# A nanobody against a thioredoxin domain-containing protein from Aurunvirus

The surface this nanobody covers on the Aurunvirus thioredoxin domain-containing protein is a largely acidic stretch of helix and loop, with a lysine in its midst and hydrophobic side chains alongside. All structures and binding effects described here are computed and would need confirming by experiment.

Target sequence: MTNSTQFKYRVVFFKQPTCVACETMKPIWVEVANKICEEYPHYNVGFGEWDVTSDDWEFCDKIECDGTPNFAVFDEEGILLGINTEGMLAAGQLKDFIITSIEK

Starting nanobody: QVQLVETGGGLVQAGGSLRLSCAASGRISRIPVMAWFRQAPGTEREFVALIYRGGRAKYADSVKGRFVISRDNDKNMAYLQMNSLKSEDTAIYYCGAEVVVTPSSDVNEDVYDYWGQGTQVTVSS

A model of the two together, with the target as the first chain:
């Protein structure tokens, strides 16, 4: 069975097991995901996490992700719309990054 | 749309060197992966080298130590410096670009979205 569910946009949270800031970021990530689903349901945004050690940072090398936490936004086809390498973000900052990346 | 144009192919003596260039143009200014593959008559297209936008490179075992891939992200260029060329390096060399980002292995030709027309490299003994 193919997965036919399509998100218009996908946001990736880049993390790794040894990243203390990533642990702190998790509740913020969940909060922002919920807010975006409530406020922008028509964007149909998918939220996923990527352990950068799982592929020895190769996915990160493609998009210039340089640490954890980092965040990226992709369109439906997999084209990169935005990358944020600032590290920890407040909920408003993460939400603004995601929406700005989509609406550019 | 991304368009890829290879240049720099030609005839060269065994032991010699050649530098291939791949120029990318079009609406995509960011190209996650650029790669070189080659195909000799009667064979399947084979991986030669790739370079991620972040600068990490990978090579086929048959070219390690002899070929060097590099890229200029500001110019959307990739380069393949081929040294110590052997007759078995004779092939059409193709530049590929991955613009749809996947976590899949990039030594597989199927992950590349765009290809150039190829440039012939012929190594004579």
């Amino acid at each position: 069975m193919t997965n036919s569910t399509q998100f218009k946009y996908r946001v990736v949270f880049f993390k790794q097991p040894t990243c203390v800031a990533c642990e702190t970021m998790k509740p913020i990530w969940v909060e922002v995901a919920n807010k975006i689903c409530e406020e922008y349901p028509h964007y149909n945004v998918g939220f996923g996490e990527w352990d950068v050690t799982s592929d020895d940072w190769e996915f990160c090398d493609k998009i210039e992700c340089d640490g954890t936490p980092n965040f990226a936004v992709f369109d439906e086809e997999g084209i990169l719309l935005g990358i944020n390498t600032e590290g920890m973000l407040a909920a408003g900052q993460l939400k603004d990054f995601i929406i700005t990346s989509i609406e550019k | 749309q991304v368009q890829l144009v290879e240049t720099g192919g030609g005839l060269v003596q065994a032991g010699g060197s050649l530098r291939l260039s791949c120029a990318a143009s079009g609406r995509i200014s960011r190209i996650p992966v650029m790669a070189w593959f080659r195909q000799a008559p009667g064979t399947e297209r084979e991986f030669v080298a790739l370079i991620y936008r972040g600068g990490r490179a990978k090579y086929a075992d048959s070219v390690k130590g002899r070929f060097v891939i590099s890229r200029d992200n500001d110019k959307n260029m990739a380069y393949l410096q081929m040294n110590s060329l052997k007759s078995e390096d004779t092939a059409i060399y193709y530049c590929g670009a991955e613009v749809v980002v996947t976590p899949s292995s990039d030594v597989n030709e199927d992950v590349y979205d765009y290809w150039g027309q190829g440039t012939q490299v012929t190594v004579s003994s």

Numbering runs sequentially along each chain, without an antibody scheme. Initially, the binder's CDR1 loop lies against target Lys62, Ile63, Glu64 and Leu80, and CDR2 faces the acidic Asp56, Glu58, Asp61 and Glu64. CDR3 reaches target Trp50, Phe59, Lys62, Ile63, Phe74 and Gly78. Each candidate makes changes to the baseline, the best binder so far.

1. For the binder carrying Y52Q, R53T, R56V and V99Y, predicted association is strongly disfavored relative to the baseline. No reliable binding arrangement emerges. In the baseline, binder Tyr52 hydrogen-bonds to target Glu58, while Arg53 and Arg56 form salt bridges with the acidic patch. Stripping CDR2 of a ring and its arginines is a plausible cause, though the changes cannot be judged separately.

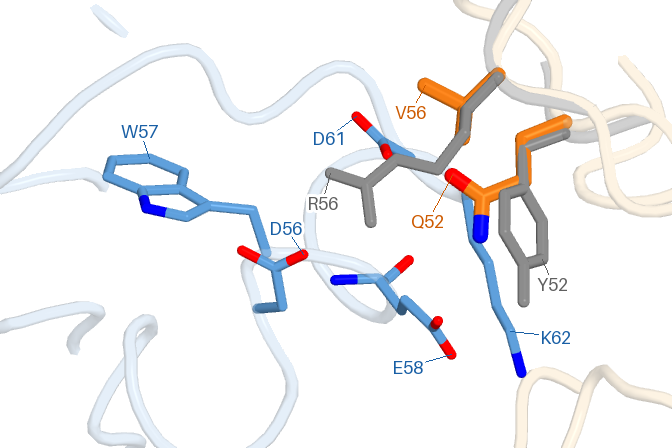
Y52Q and R56V overlaid on the baseline pose near target Glu58 and Asp61, with old side chains gray, new ones orange and target residues blue. Only one of the repeated predictions is pictured each time, with dashes for its possible hydrogen bonds; the description keeps to bonds found in a majority of the models.

2. With R30Y and V99R, predicted binding improves. Tyr30 in CDR1 gives up the arginine's salt bridge to target Glu64, but keeps its hydrogen bond to the Ile63 backbone and now packs on Ile63 as well as Leu80. A ring may suit these aliphatic neighbors, although Arg99, which grazes target Ile79, could also contribute. Both changes enter the baseline.

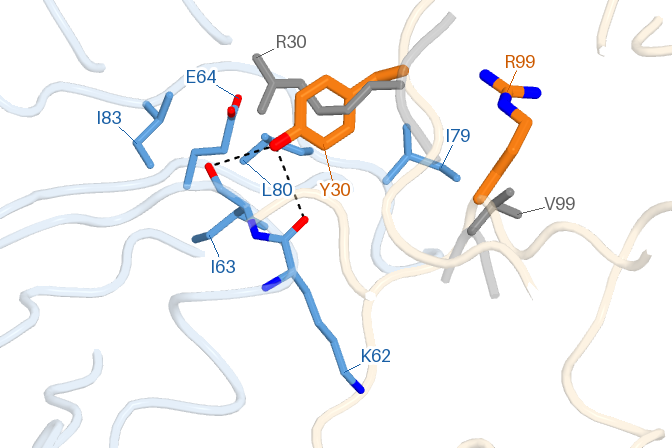
R30Y and V99R beside target Ile63, Glu64, Ile79 and Leu80.

3. Y52T and S104F on the binder: predicted binding is down against the baseline. The complex cannot be modelled with confidence. Threonine is probably too short to replace Tyr52 against target Glu58, Asp61 and Lys62, but the bulky Phe104, replacing a serine that only brushes Lys62, may also interfere.

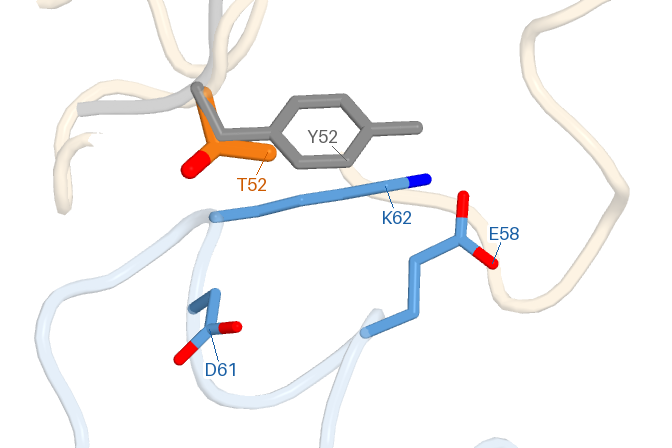
Y52T beside target Glu58, Asp61 and Lys62.

4. Our calculations indicate that G54K with V100T favors complex formation. Lys54 in CDR2 retains the glycine's backbone hydrogen bond to target Asp61, adds packing on Asp61 and Glu64, and hydrogen-bonds to the Cys65 backbone. Thr100 rests on target Gly78 as the valine did. The long, positive side chain on an acidic surface is the likelier contributor, and both changes are kept.

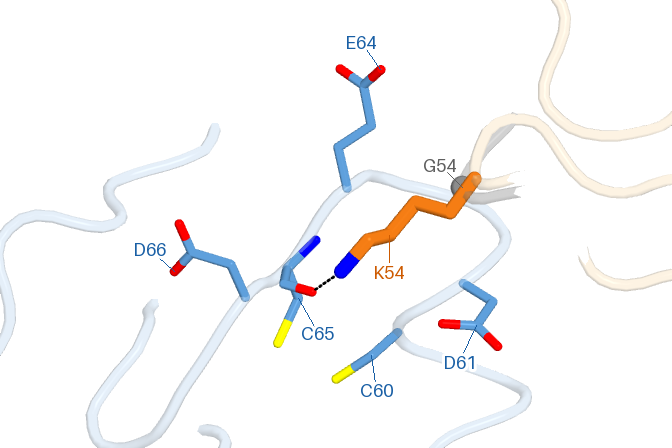
G54K beside target Asp61, Glu64 and Cys65.

5. The V101I candidate is probably looser than the baseline, by prediction. Val101 in CDR3 nestles among target Phe59, Lys62, Ile63 and Phe74. Isoleucine keeps the phenylalanines and the backbone hydrogen bond to Gly78 but loses Lys62 and Ile63, and binder Pro103 leaves target Trp50. One extra carbon seems enough to disturb the loop's fit.

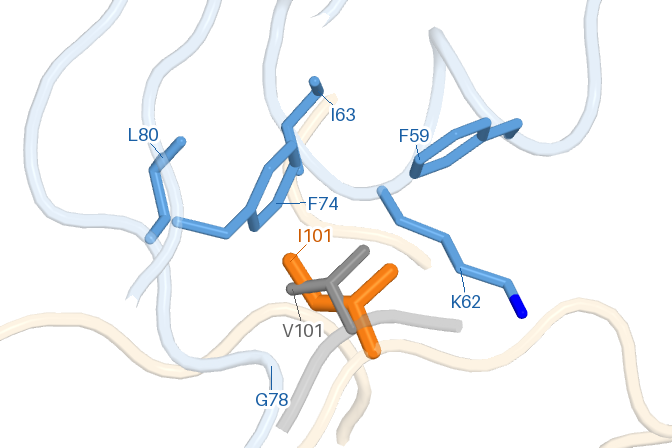
V101I among target Phe59, Lys62, Ile63 and Phe74.

6. All told, the R99I and P103Y variant is predicted to bind about as well as the baseline. Tyr103 extends the proline's packing on target Trp50 to Phe59, while Ile99 only skims the Ile79 on which the arginine rested. Binder Val101 also loses touch with target Lys62 and Ile63. Gains and losses may cancel, and the baseline stands.

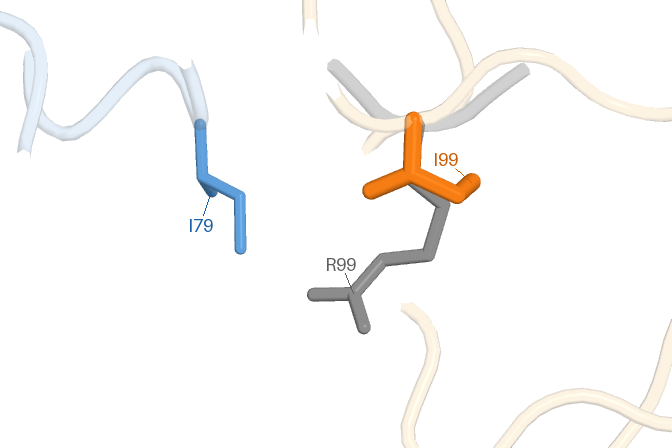
R99I beside target Ile79.

7. For the binder carrying S29P, E98L, R99I and N108E, predicted association is favored over the baseline. Positions 29, 98 and 108 make no lasting contact before or after, and Ile99 again loosens contact with target Ile79. Binder Tyr30 gains a hydrogen bond to target Glu64, but it also did so in candidate 6 without net benefit. The contacts leave the improvement unexplained, and all four changes are carried forward.

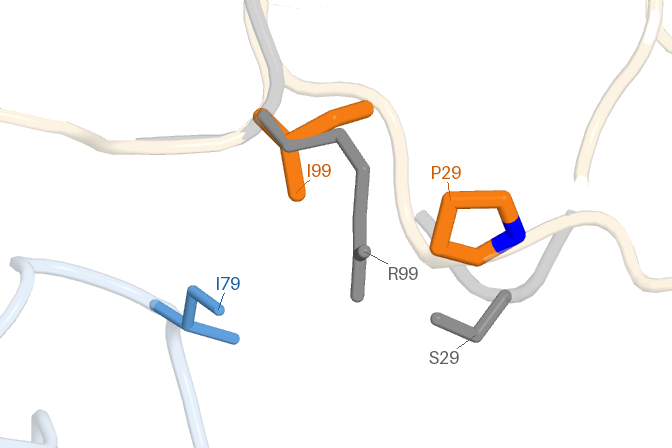
R99I and S29P, shown with target Ile79.

8. With Y30S and R56F, predicted binding weakens sharply. No dependable pose is found. Serine lacks the ring that lies on target Ile63 and Leu80, and phenylalanine can reproduce neither the arginine's salt bridge to Asp61 nor its hydrogen bond to the Asp56 backbone. Either loss could be responsible.

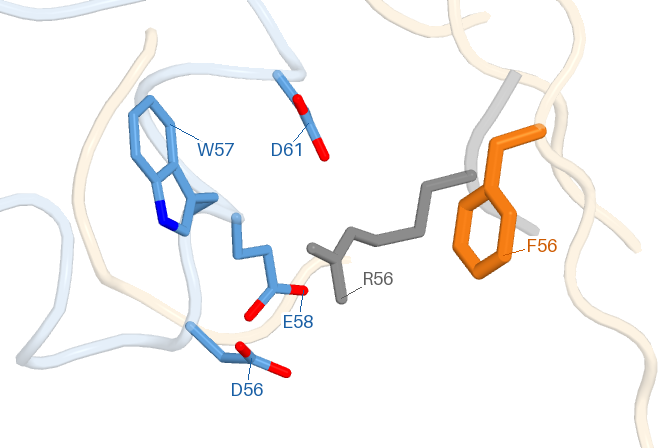
R56F beside target Asp56, Glu58 and Asp61.

9. Y30N on the binder: predicted binding is down against the baseline. Asn30 holds no steady contact, whereas tyrosine packs on target Ile63 and Leu80 and hydrogen-bonds to Glu64 and the Ile63 backbone. This lone change suggests that a polar group is insufficient without the reach and surface of a larger side chain.

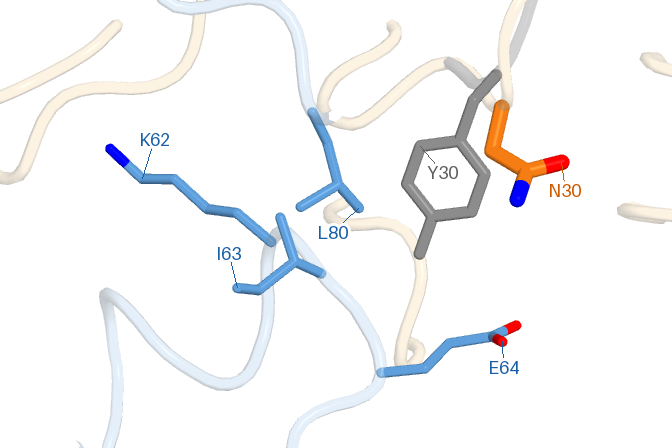
Y30N beside target Ile63, Glu64 and Leu80.

10. Our calculations indicate that D113N favors complex formation. Neither side chain at this CDR3 position engages the target. Elsewhere, binder Lys54 regains a hydrogen bond to the target Cys65 backbone that lapsed in candidate 7, while Val101 loses contact with Ile63. Removing a negative charge may ease the approach to an acidic surface, though no direct contact shows this. The change is kept.

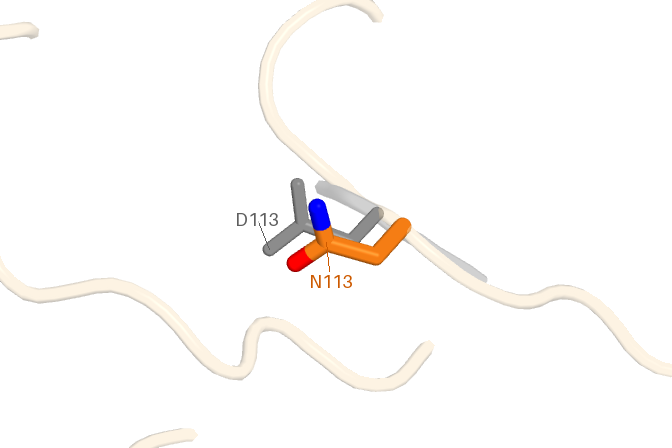
D113N, with no target residue close enough to be drawn.

11. The candidate with P103Y, S104D and D106E is probably tighter than the baseline, by prediction. Tyr103 packs on target Trp50, from which the proline has by now drifted. Glu106 preserves the salt bridge to target Lys62 without the aspartate's close approach to the like-charged Glu58, and position 104 stays out of contact. Aromatic packing and reduced repulsion may both help, and all three changes join the baseline.

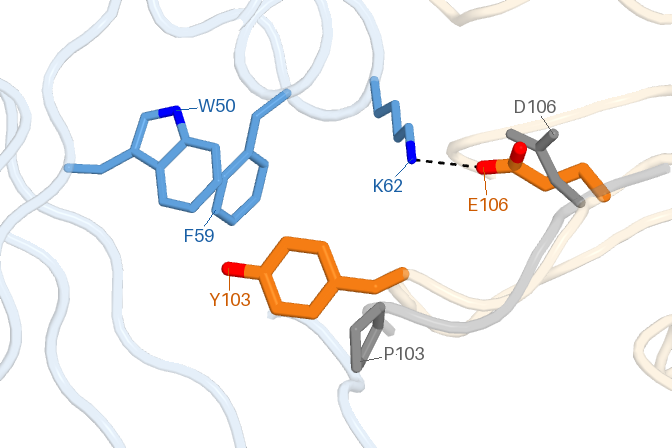
D106E and P103Y beside target Trp50, Phe59 and Lys62.

12. All told, the Y30K variant is predicted to bind far more weakly. The model offers no trustworthy pose. Although target Glu64 is nearby, a flexible, charged lysine apparently cannot stand in for the ring on Ile63 and Leu80. The starting arginine did hold a pose, so positive charge alone is unlikely to be the problem.

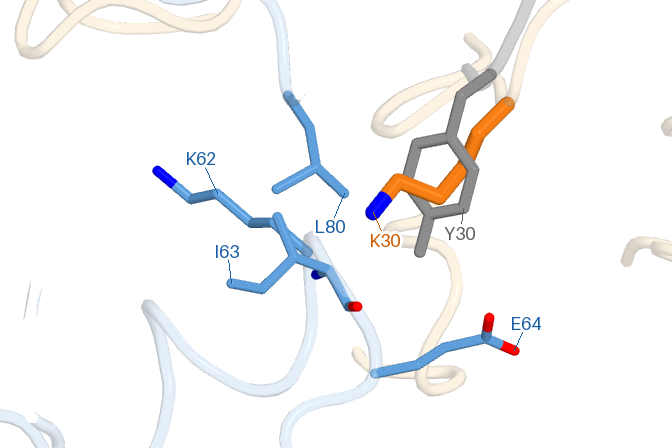
Y30K overlaid on the baseline pose near target Ile63, Glu64 and Leu80.

13. For the binder carrying Y30N, R56K, L98E and E106D, predicted association is strongly disfavored. Asn30 again disengages. Lys56 keeps the salt bridge to target Asp61 but loses the arginine's packing on Glu58 and hydrogen bond to the Asp56 backbone. Glu98 and Asp106 each pair with target Lys62, yet do not rescue the design. The fall exceeds that of Y30N alone, suggesting a further cost among the other changes.

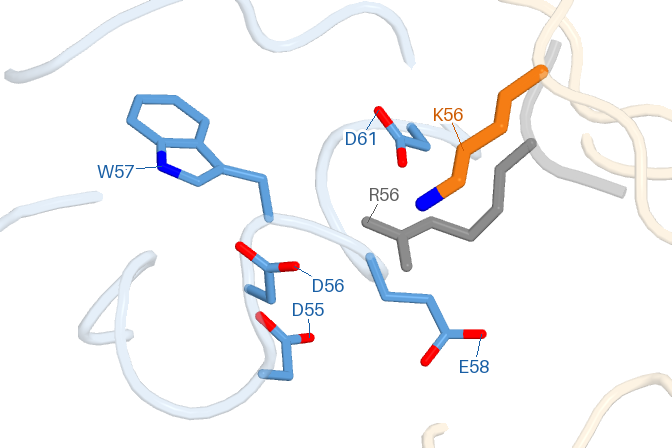
R56K beside target Asp56, Glu58 and Asp61.

14. With Y30H, K54G and Y103S, predicted binding weakens greatly. His30 still packs on target Ile63 and Leu80, but hydrogen-bonds to the Lys62 backbone in place of the tyrosine's partners. Gly54 keeps only the backbone bond to target Asp61, and Ser103 leaves Trp50 uncovered. Smaller side chains across all three loops probably share the cost.

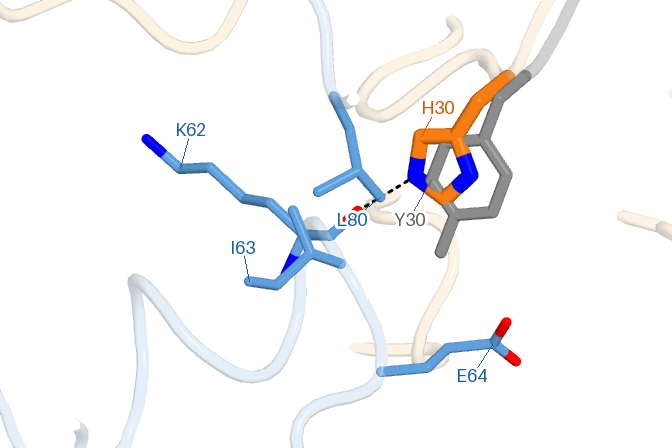
Y30H beside target Lys62, Ile63, Glu64 and Leu80.

15. P32Y, Y52M, R53Q and Y103K on the binder: predicted binding is far down against the baseline. No convincing complex forms in the model. Met52 lacks the hydroxyl that bonds to target Glu58, Gln53 the charge that pairs with Glu64, and Lys103 the ring that meets Trp50. Tyr32 may also crowd target Lys62, where the compact proline rests. No one change can be singled out.

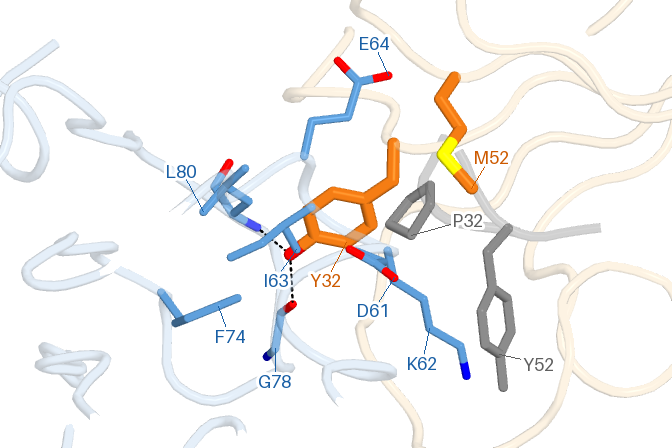
P32Y and Y52M near target Asp61, Lys62 and Ile63.

16. Our calculations indicate that Y30S, K54I and R56P together strongly disfavor complex formation. The binder's placement becomes uncertain. Beyond the loss of the Tyr30 ring, CDR2 gives up positive side chains that lie against target Asp61 and its acidic neighbors. Proline may distort that loop as well.

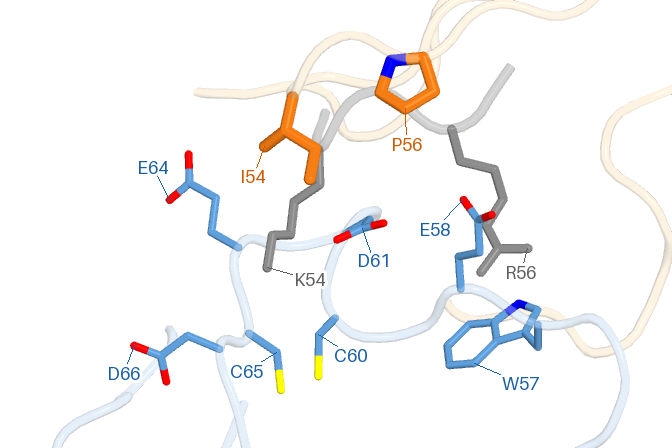
K54I and R56P near target Glu58, Asp61 and Glu64.

17. The candidate with P32S and R53G is probably much looser than the baseline, by prediction. Ser32 still touches target Lys62 and Gly53 keeps the backbone bond to Asp61, but the arginine's packing and salt bridge with Glu64 vanish. The binder shifts, and its Tyr30 loses the hydrogen bond to the target Ile63 backbone. Lost charge pairing and more flexible loops could both contribute.

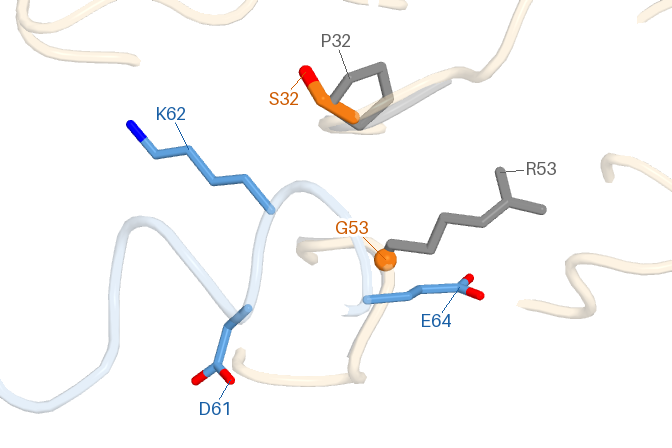
R53G and P32S beside target Asp61, Lys62 and Glu64.

The best design overall is candidate 11, which has a confidently modelled interface and is predicted to bind far better than the start. It carries S29P, R30Y, G54K, E98L, V99I, V100T, P103Y, S104D, D106E, N108E and D113N.

Final nanobody: QVQLVETGGGLVQAGGSLRLSCAASGRIPYIPVMAWFRQAPGTEREFVALIYRKGRAKYADSVKGRFVISRDNDKNMAYLQMNSLKSEDTAIYYCGALITVTYDSEVEEDVYNYWGQGTQVTVSS

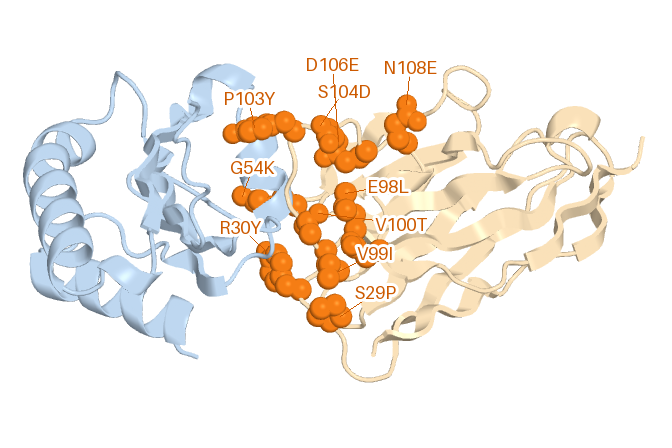
The final complex, with the target pale blue, the binder pale orange and side chains that differ from the start as orange spheres.

The predictions favor a binder that meets this target's acidic patch with long, positive CDR2 side chains: Arg53 and Lys54 toward Glu64 and Asp61, and Arg56 and Lys58 toward Asp61 and Glu58. Binder Tyr52 lies across target Glu58, Asp61 and Lys62, and that lysine is also met by the compact Pro32 and the acidic Glu106. On the hydrophobic side, the favored residues are tyrosine at binder position 30 for target Ile63 and Leu80, valine at 101 for Phe59 and Phe74, and tyrosine at 103 for Trp50. Away from the interface, asparagine is preferred to aspartate at 113.

The predictions argue against asparagine or lysine at position 30, isoleucine at 101, and combinations that strip CDR2 of its ring or positive charges. The evidence is firmest at positions 30, 101 and 113, which were changed singly; the other preferences are inferred from contacts and grouped changes.